Student: The target is a serine acetyltransferase from Rhodobacterales, possibly just one domain: MSVRPKLLRAPLTVLYRIGTKLTEWFCGIMLPYTVIVGRRVRLEHFGGMILIASAIGDEVTIRQNTTFGIVRVGGEIEWPVIGDGADIGAGAVIIGDVKVGKGARIGANAVVLKDVPANASAVGVPARNIVKA

The starting binder is a nanobody: QVQLQESGGGLVQPGGSLRLSCAASGRTENIYLYSWFRQAPGKEREFVAVAVIQQNRTFYADSVQGRFTVSRDDAKNTVYLQMNSLKPEDTAVYYCAISLLDDGGRPRGYWGQGTQVTVSS

In silico complex, binder last:
């Protein structure tokens, strides 16, 4: 049994695009198509998310009201890279040329402007790294 | 494609106030962050404040919390930094920065050229 792919895919493509736009409007998630997103990324308590990064790794957890983005002018565009297994607290802001290391934990409402080592925690405004043994 | 015009800097005595302005012009649709940074001579550029437009949330560095306030006029694409109770350690060049998505949905960031703030007796 076969279905004409063009006819089936056309309605599904339109529904997909509409659904994506509705998700942006109703769920409060801004995730540009240019962001490379890993597998099994968890969006816990979604809403108010601005996920403008170059890459988000596998097993990353992201909570509500988080913002990833850039602030640099000229030269190469510098934006965050979120390492595998990172845990992003509610309300966190991560902007600029920031590499969030594998398994790093970003505290709620932290403003991260510098790299966070693997498995470290970052807290405060601006965030300070707390390295755990 | 986007230009930032900073103003309002100057010389002020300790305890005084200044209001900085940063007006964005050009293709300014989809601004999502306004930020303020500062750089004192011989020091690295330091975070002052960031306003997340979509959520109407503002974050301040601990060193300025309670003394500085960010406000916005979205119709003019302008952000303000009200600086009260100024201290000599606030002396720096203050930079405005914006983050936006261009017409193609790509992230862009822009910096102003800075305005000098000097706090001295």
């Amino acid at each position: 049994m076969s279905v004409r792919p063009k006819l089936l895919r056309a309605p599904l493509t339109v529904l997909y695009r509409i659904g994506t736009k509705l998700t942006e409007w109703f769920c409060g998630i801004m995730l540009p198509y240019t962001v490379i997103v890993g597998r099994r990324v968890r969006l816990e308590h979604f809403g108010g998310m601005i996920l403008i990064a170059s890459a988000i790794g596998d097993e990353v957890t992201i909570r509500q009201n988080t913002t990833f983005g850039i602030v640099r002018v000229g030269g190469e565009i510098e934006w965050p890279v979120i390492g595998d297994g990172a845990d992003i607290g509610a309300g966190a802001v991560i902007i600029g040329d920031v590499k969030v290391g594998k398994g790093a934990r970003i505290g709620a409402n932290a403003v991260v402007l510098k790299d966070v080592p693997a498995n470290a925690s970052a807290v405060g405004v601006p965030a300070r790294n707390i390295v755990k043994a | 494609q986007v230009q930032l015009q900073e103003s309002g800097g100057g010389l002020v005595q300790p305890g005084g106030s200044l209001r900085l302005s940063c007006a964005a012009s050009g293709r300014t649709e989809n601004i999502y962050l306004y930020s303020w940074f500062r750089q004192a001579p011989g020091k690295e550029r330091e975070f002052v404040a960031v306003a997340v437009i979509q959520q109407n949330r503002t974050f301040y560095a601990d060193s300025v919390q309670g003394r500085f306030t960010v406000s916005r006029d979205d119709a003019k694409n302008t952000v303000y930094l009200q600086m009260n109770s100024l201290k000599p350690e606030d002396t720096a060049v203050y930079y405005c920065a914006i983050s936006l998505l261009d017409d193609g949905g790509r992230p862009r960031g822009y910096w102003g050229q800075g305005t000098q703030v000097t706090v001295s007796s």

Where do they meet?

Tutor: Every structure and outcome here is a computed prediction, with no experiment behind it. Numbering runs sequentially along each chain, without an antibody scheme. The site is a largely hydrophobic stretch of strands and loops. The binder's CDR1 lies against target I50, I52 and T67, CDR2 runs from G48 to V111, and CDR3 reaches M30, I70 and W79. Framework residues F47 and W111 cover target V125 and V71, respectively.

Student: Does the Q54P variant gain or lose affinity compared with the start?

Tutor: It is predicted to gain, and becomes the current lead. In CDR2, Q54 only grazes target M30 and I50, whereas proline rests against I50. Its compact, nonpolar ring plausibly suits that isoleucine and may steady the loop. Elsewhere, binder R45 gains a salt bridge to target E78.

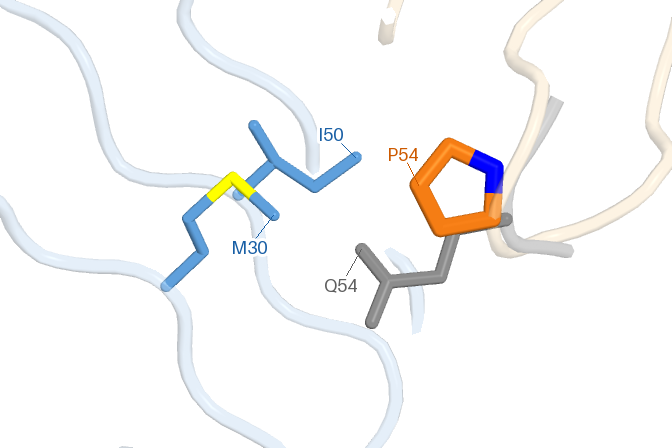
Q54P near target M30 and I50, with the old side chain gray, the new one orange and target residues blue. These views use one predicted model apiece and draw its polar contacts as dashes; a bond that most other predictions lack is treated as absent in the text.

Student: If I introduce Y32T+G109R into that lead, does binding go down?

Tutor: Yes, predicted binding drops sharply. In the lead, Y32 of CDR1 covers target I50, I52 and G69 and hydrogen-bonds to the I70 backbone, while G109 of CDR3 skims I70, R72 and I77. The variant has no reliable pose, so its contacts cannot be read. Losing the ring or putting a positive charge near R72 could each be responsible.

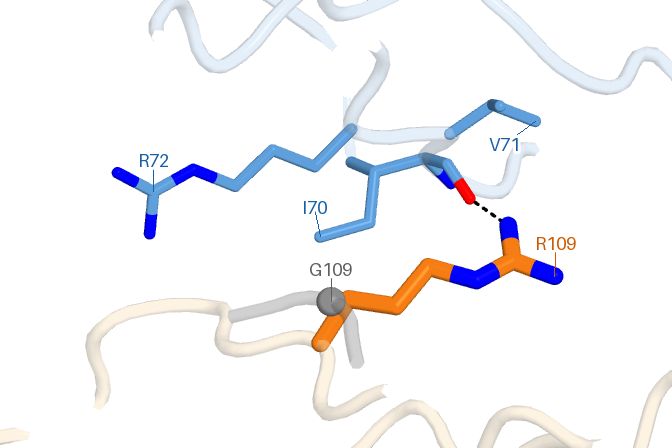
G109R beside target I70, V71 and R72.

Student: Is Y32W predicted to strengthen or weaken binding?

Tutor: To weaken it. Tryptophan covers the same target residues, but its backbone hydrogen bond goes to F68 instead of I70, and binder F37 and R45 lose touch with V73. The larger ring may shift how the nanobody sits.

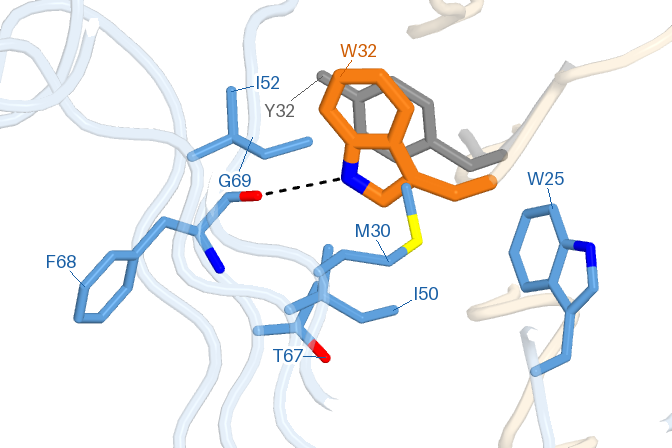
Y32W among target I50, I52, F68 and G69.

Student: Does Q55H+F59W gain or lose affinity?

Tutor: It loses predicted affinity. In CDR2, Q55 hydrogen-bonds to target T67 and the backbones of G48 and T66; histidine keeps only the G48 bond. W59 retains phenylalanine's contacts with V93 and V111, adds V125 and bonds to the G91 backbone. Binder F37 comes away from V71 and V73. This pair alone cannot tell us which replacement costs more.

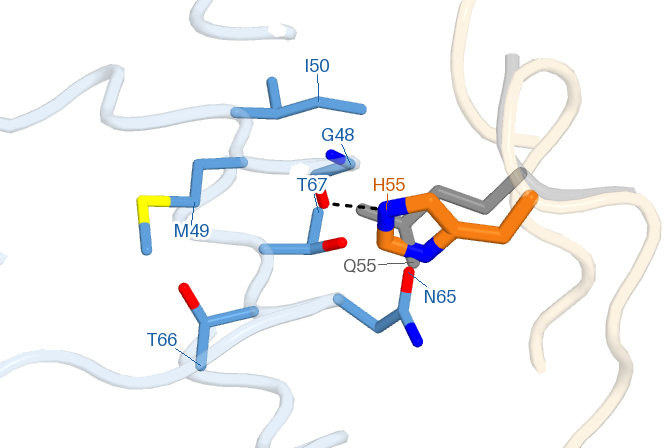
Q55H near target G48, N65, T66 and T67.

Student: With L33F, does binding go down?

Tutor: Yes, it is predicted to fall steeply. L33 in CDR1 touches target G69, and phenylalanine extends to T67 and I95 as well. However, neighbouring Y32 loses its bond to I70, and F37 leaves V71 and V73. I infer that the ring is too bulky here and displaces other contacts.

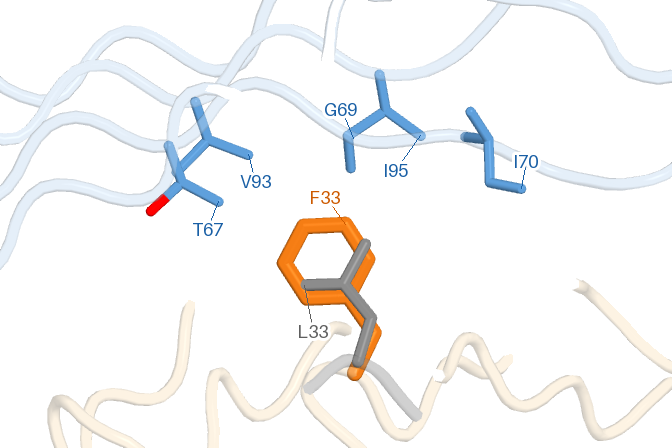
L33F facing target T67, G69 and I95.

Student: Would S99T strengthen or weaken binding?

Tutor: It is predicted to weaken it. This CDR3 residue keeps its hydrogen bond to the target's I70 backbone and adds nonpolar contact there, but binder Y32 and R57 lose their bonds to I70 and G91. Threonine's branch close to the main chain may fit awkwardly, though the local contacts don't explain the loss.

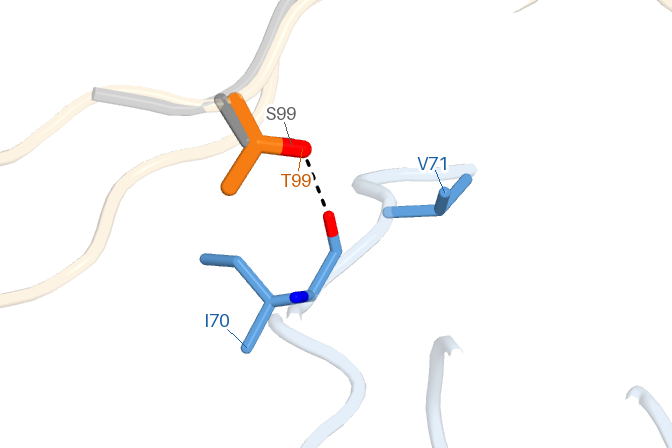
S99T beside target I70 and V71.

Student: Does R106K+G109L gain or lose affinity against the current lead?

Tutor: It loses a great deal in the prediction. Both positions are in CDR3. R106 brushes target Y33 and T34, and lysine finds no lasting partner. Leucine presses against I70, V71 and R72, where glycine hardly reaches, while the bond from Y32 to I70 and the R45 salt bridge disappear. Crowding at 109 is plausible, but the lysine may contribute.

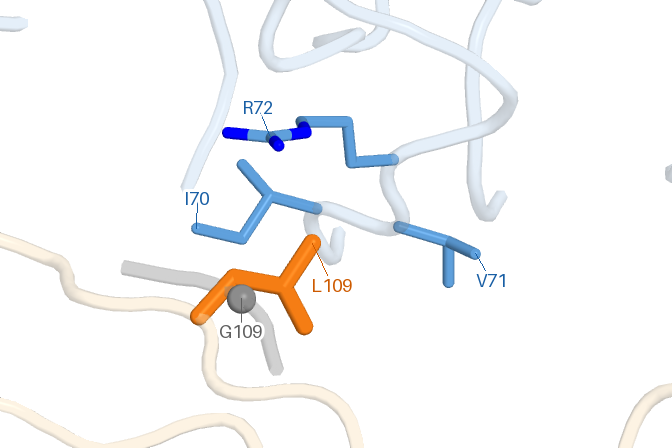
G109L against target I70, V71 and R72.

Student: If I introduce Q55T+G109A, does binding go down?

Tutor: No, predicted binding goes up, and this becomes the current lead. T55 gives up glutamine's hydrogen bonds and simply sits against target G48. A109 meets I70, perhaps filling a gap too small for leucine or arginine. Binder F47 also gains contact with V125, although the R45 salt bridge goes. Neither replacement can take sole credit, but those lost polar contacts appear dispensable.

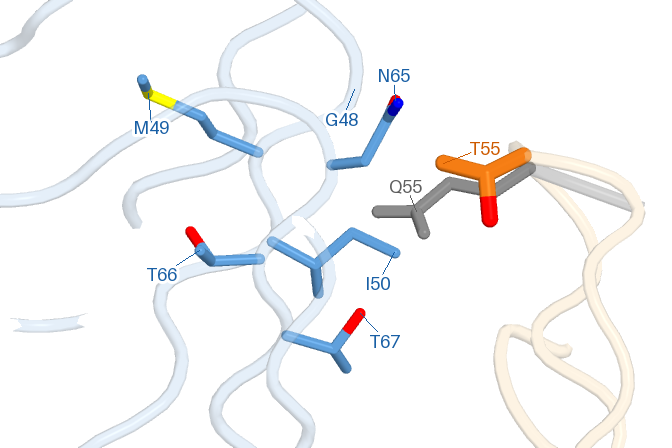
Q55T near target G48, N65 and T67.

Student: Is Y32E+F59V predicted to strengthen or weaken that lead?

Tutor: To weaken it greatly. E32 still touches target I50 and I52 but loses G69 and the I70 bond, and a carboxylate is generally unwelcome against isoleucines. V59 keeps V111 and picks up V125, but gives up V93 and N109. Binder S99 also loses its hydrogen bond to I70. Removing either aromatic ring could account for the drop.

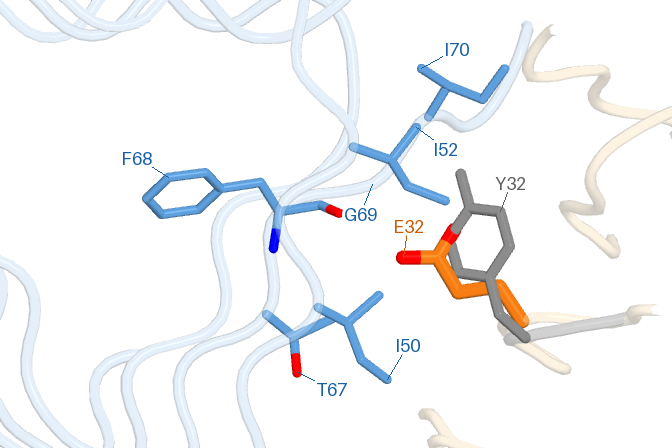
Y32E near target I50, I52 and G69, with the old binder laid onto the new pose.

Student: Does S99N+R108D gain or lose affinity?

Tutor: It gains predicted affinity and takes over as the current lead. N99 preserves the bond to the target's I70 backbone and also nestles against that residue. Further along CDR3, R108 merely skims I70, whereas aspartate forms a salt bridge with target R72, and A109 gains a backbone hydrogen bond to R72 too. Charge pairing is an attractive explanation, though the replacements arrive together. Y32 loses its I70 bond here as well, so that bond is evidently not essential.

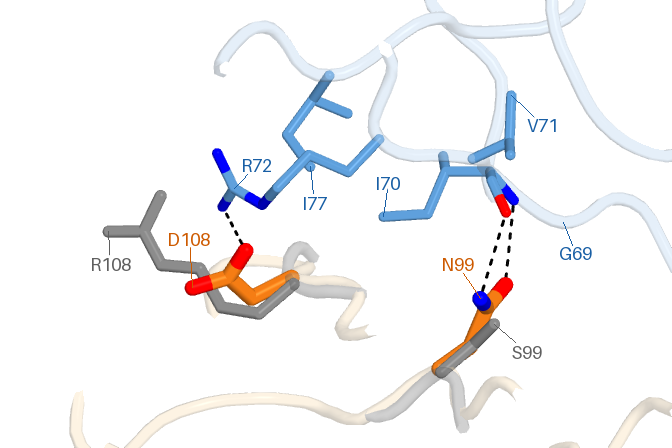
S99N+R108D beside target I70, V71 and R72.

Student: Does binding go down if I add V52L+D108G?

Tutor: Yes, it is expected to drop. In CDR2, leucine touches target T67 just as valine does, while binder L33 loses its own contact there. G108 cannot form the R72 salt bridge. That fits a useful role for aspartate, although the larger leucine may share the blame.

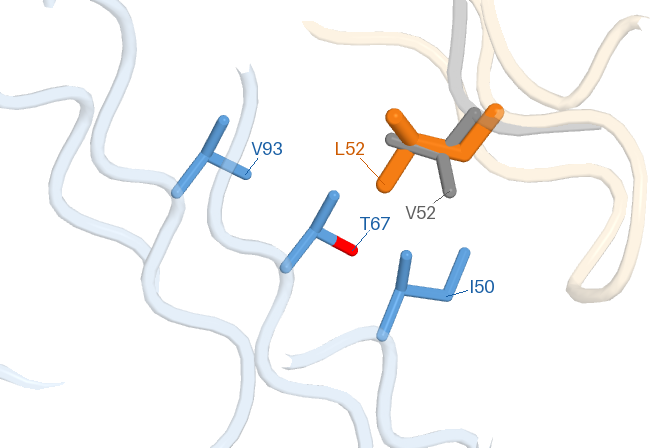
V52L near target I50, T67 and V93.

Student: Does F59W alone strengthen or weaken binding?

Tutor: Neither; predicted binding stays about the same, and the lead is unchanged. Tryptophan keeps target V93 and V111, leaves N109 and bonds to the G91 backbone, while binder R57 loses its bond to G91. It looks like an even trade. It also hints that Q55H caused the earlier pair's loss, although that was on a different lead.

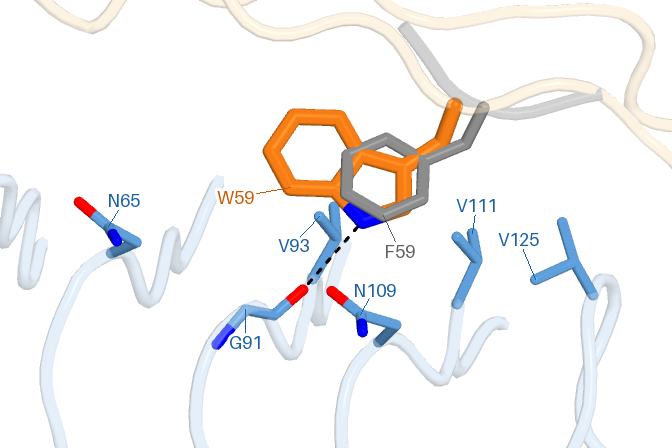
F59W among target G91, V93, N109 and V111.

Student: Does F59D+L101G gain or lose affinity?

Tutor: The prediction is a loss. D59 abandons target V93, N109 and V111 and touches only V125. In CDR3, glycine gives up most of L101's contact with M30. Both replacements strip nonpolar surface from the interface, and aspartate adds a charge among valines, so either could matter.

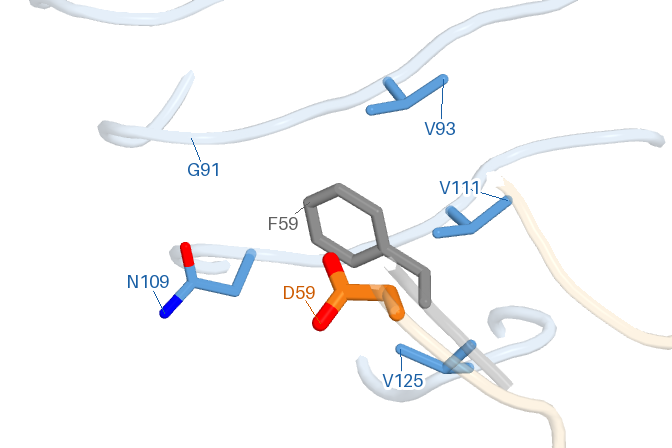
F59D near target V93, N109, V111 and V125.

Student: If I introduce P54L+D108Y, does binding go down?

Tutor: Yes, predicted binding falls a long way. L54 keeps target I50 and adds G48, but lacks proline's restraint on the backbone. Y108 scarcely reaches I70, and both the salt bridge and A109's bond to R72 vanish. Binder R57 also loses its bond to G91. Changes in either loop could be responsible.

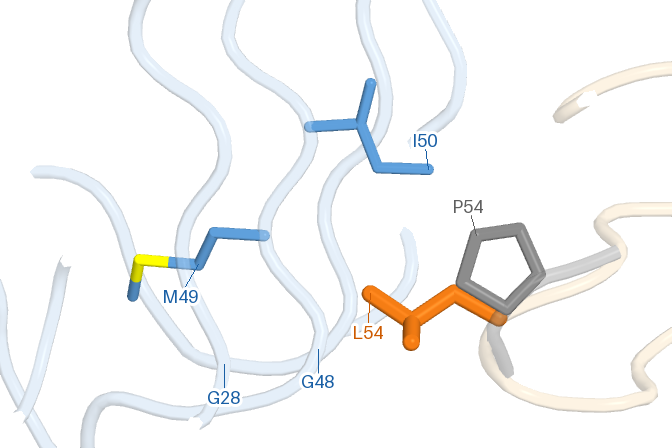
P54L beside target G48 and I50.

Student: Is F59Q predicted to strengthen or weaken binding?

Tutor: Neither; it holds about steady, so the lead stays. Glutamine loses target V93, keeps N109 and V111, and bonds to the G91 backbone as R57 lets go of it. An aromatic ring therefore seems optional here, perhaps because a long, neutral side chain can offset lost contact with a hydrogen bond.

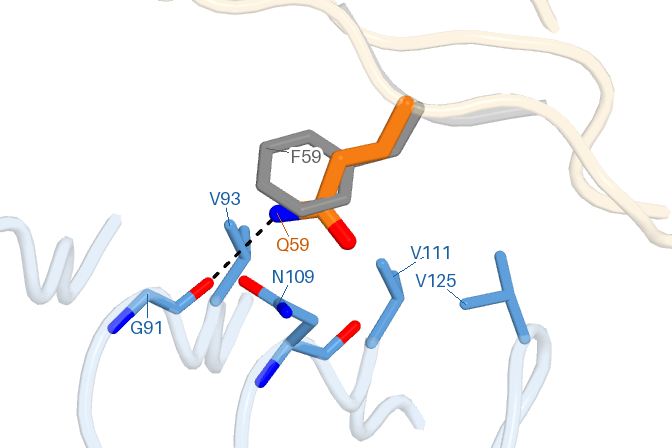
F59Q near target G91, V93, N109 and V111.

Student: Which design comes out best overall?

Tutor: The one carrying Q54P+Q55T+S99N+R108D+G109A. Its modelled interface is confident, and it is predicted to bind far better than the start.

Its sequence is: QVQLQESGGGLVQPGGSLRLSCAASGRTENIYLYSWFRQAPGKEREFVAVAVIPTNRTFYADSVQGRFTVSRDDAKNTVYLQMNSLKPEDTAVYYCAINLLDDGGRPDAYWGQGTQVTVSS

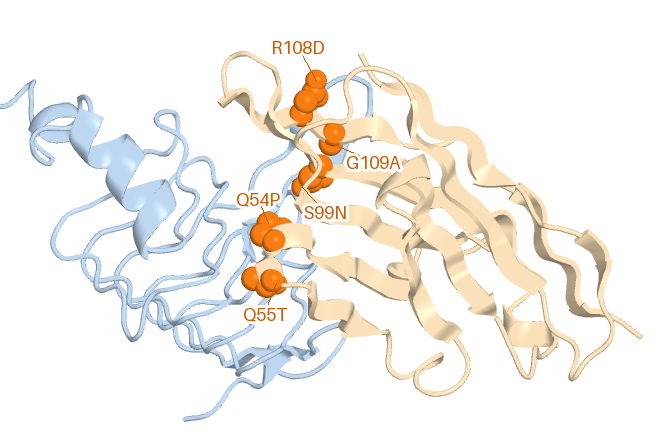
The final complex, with the target pale blue, the binder pale orange and side chains that differ from the start as orange spheres.

Student: So what does this target want from a binder?

Tutor: The predictions favor closely fitted nonpolar contacts, anchored by hydrogen bonds to the target's backbone. Around target I50, I52 and T67, they favor binder Y32, L33, V52 and proline at 54, with T55 next to G48. Binder F47 and F59 cover the V111 patch, where tryptophan or glutamine serves about equally at 59, and R57 and D62 supply backbone bonds nearby.

Along target I70 to R72, they favor N99 as a hydrogen-bond partner, an acid at 108 and a small alanine at 109, with framework W111 alongside. L101 and P107 cover target M30 and W79. The support for positions 55, 99, 108 and 109 comes from paired replacements, so their individual shares are uncertain.

The clearest things to avoid are larger rings at 32 and 33 and threonine at 99. Paired variants also argue against losing the ring at 32, short side chains at 59, bulk at 109 and giving up the salt bridge to R72. In these predictions, an extra contact is worth little if it unsettles the rest of the interface.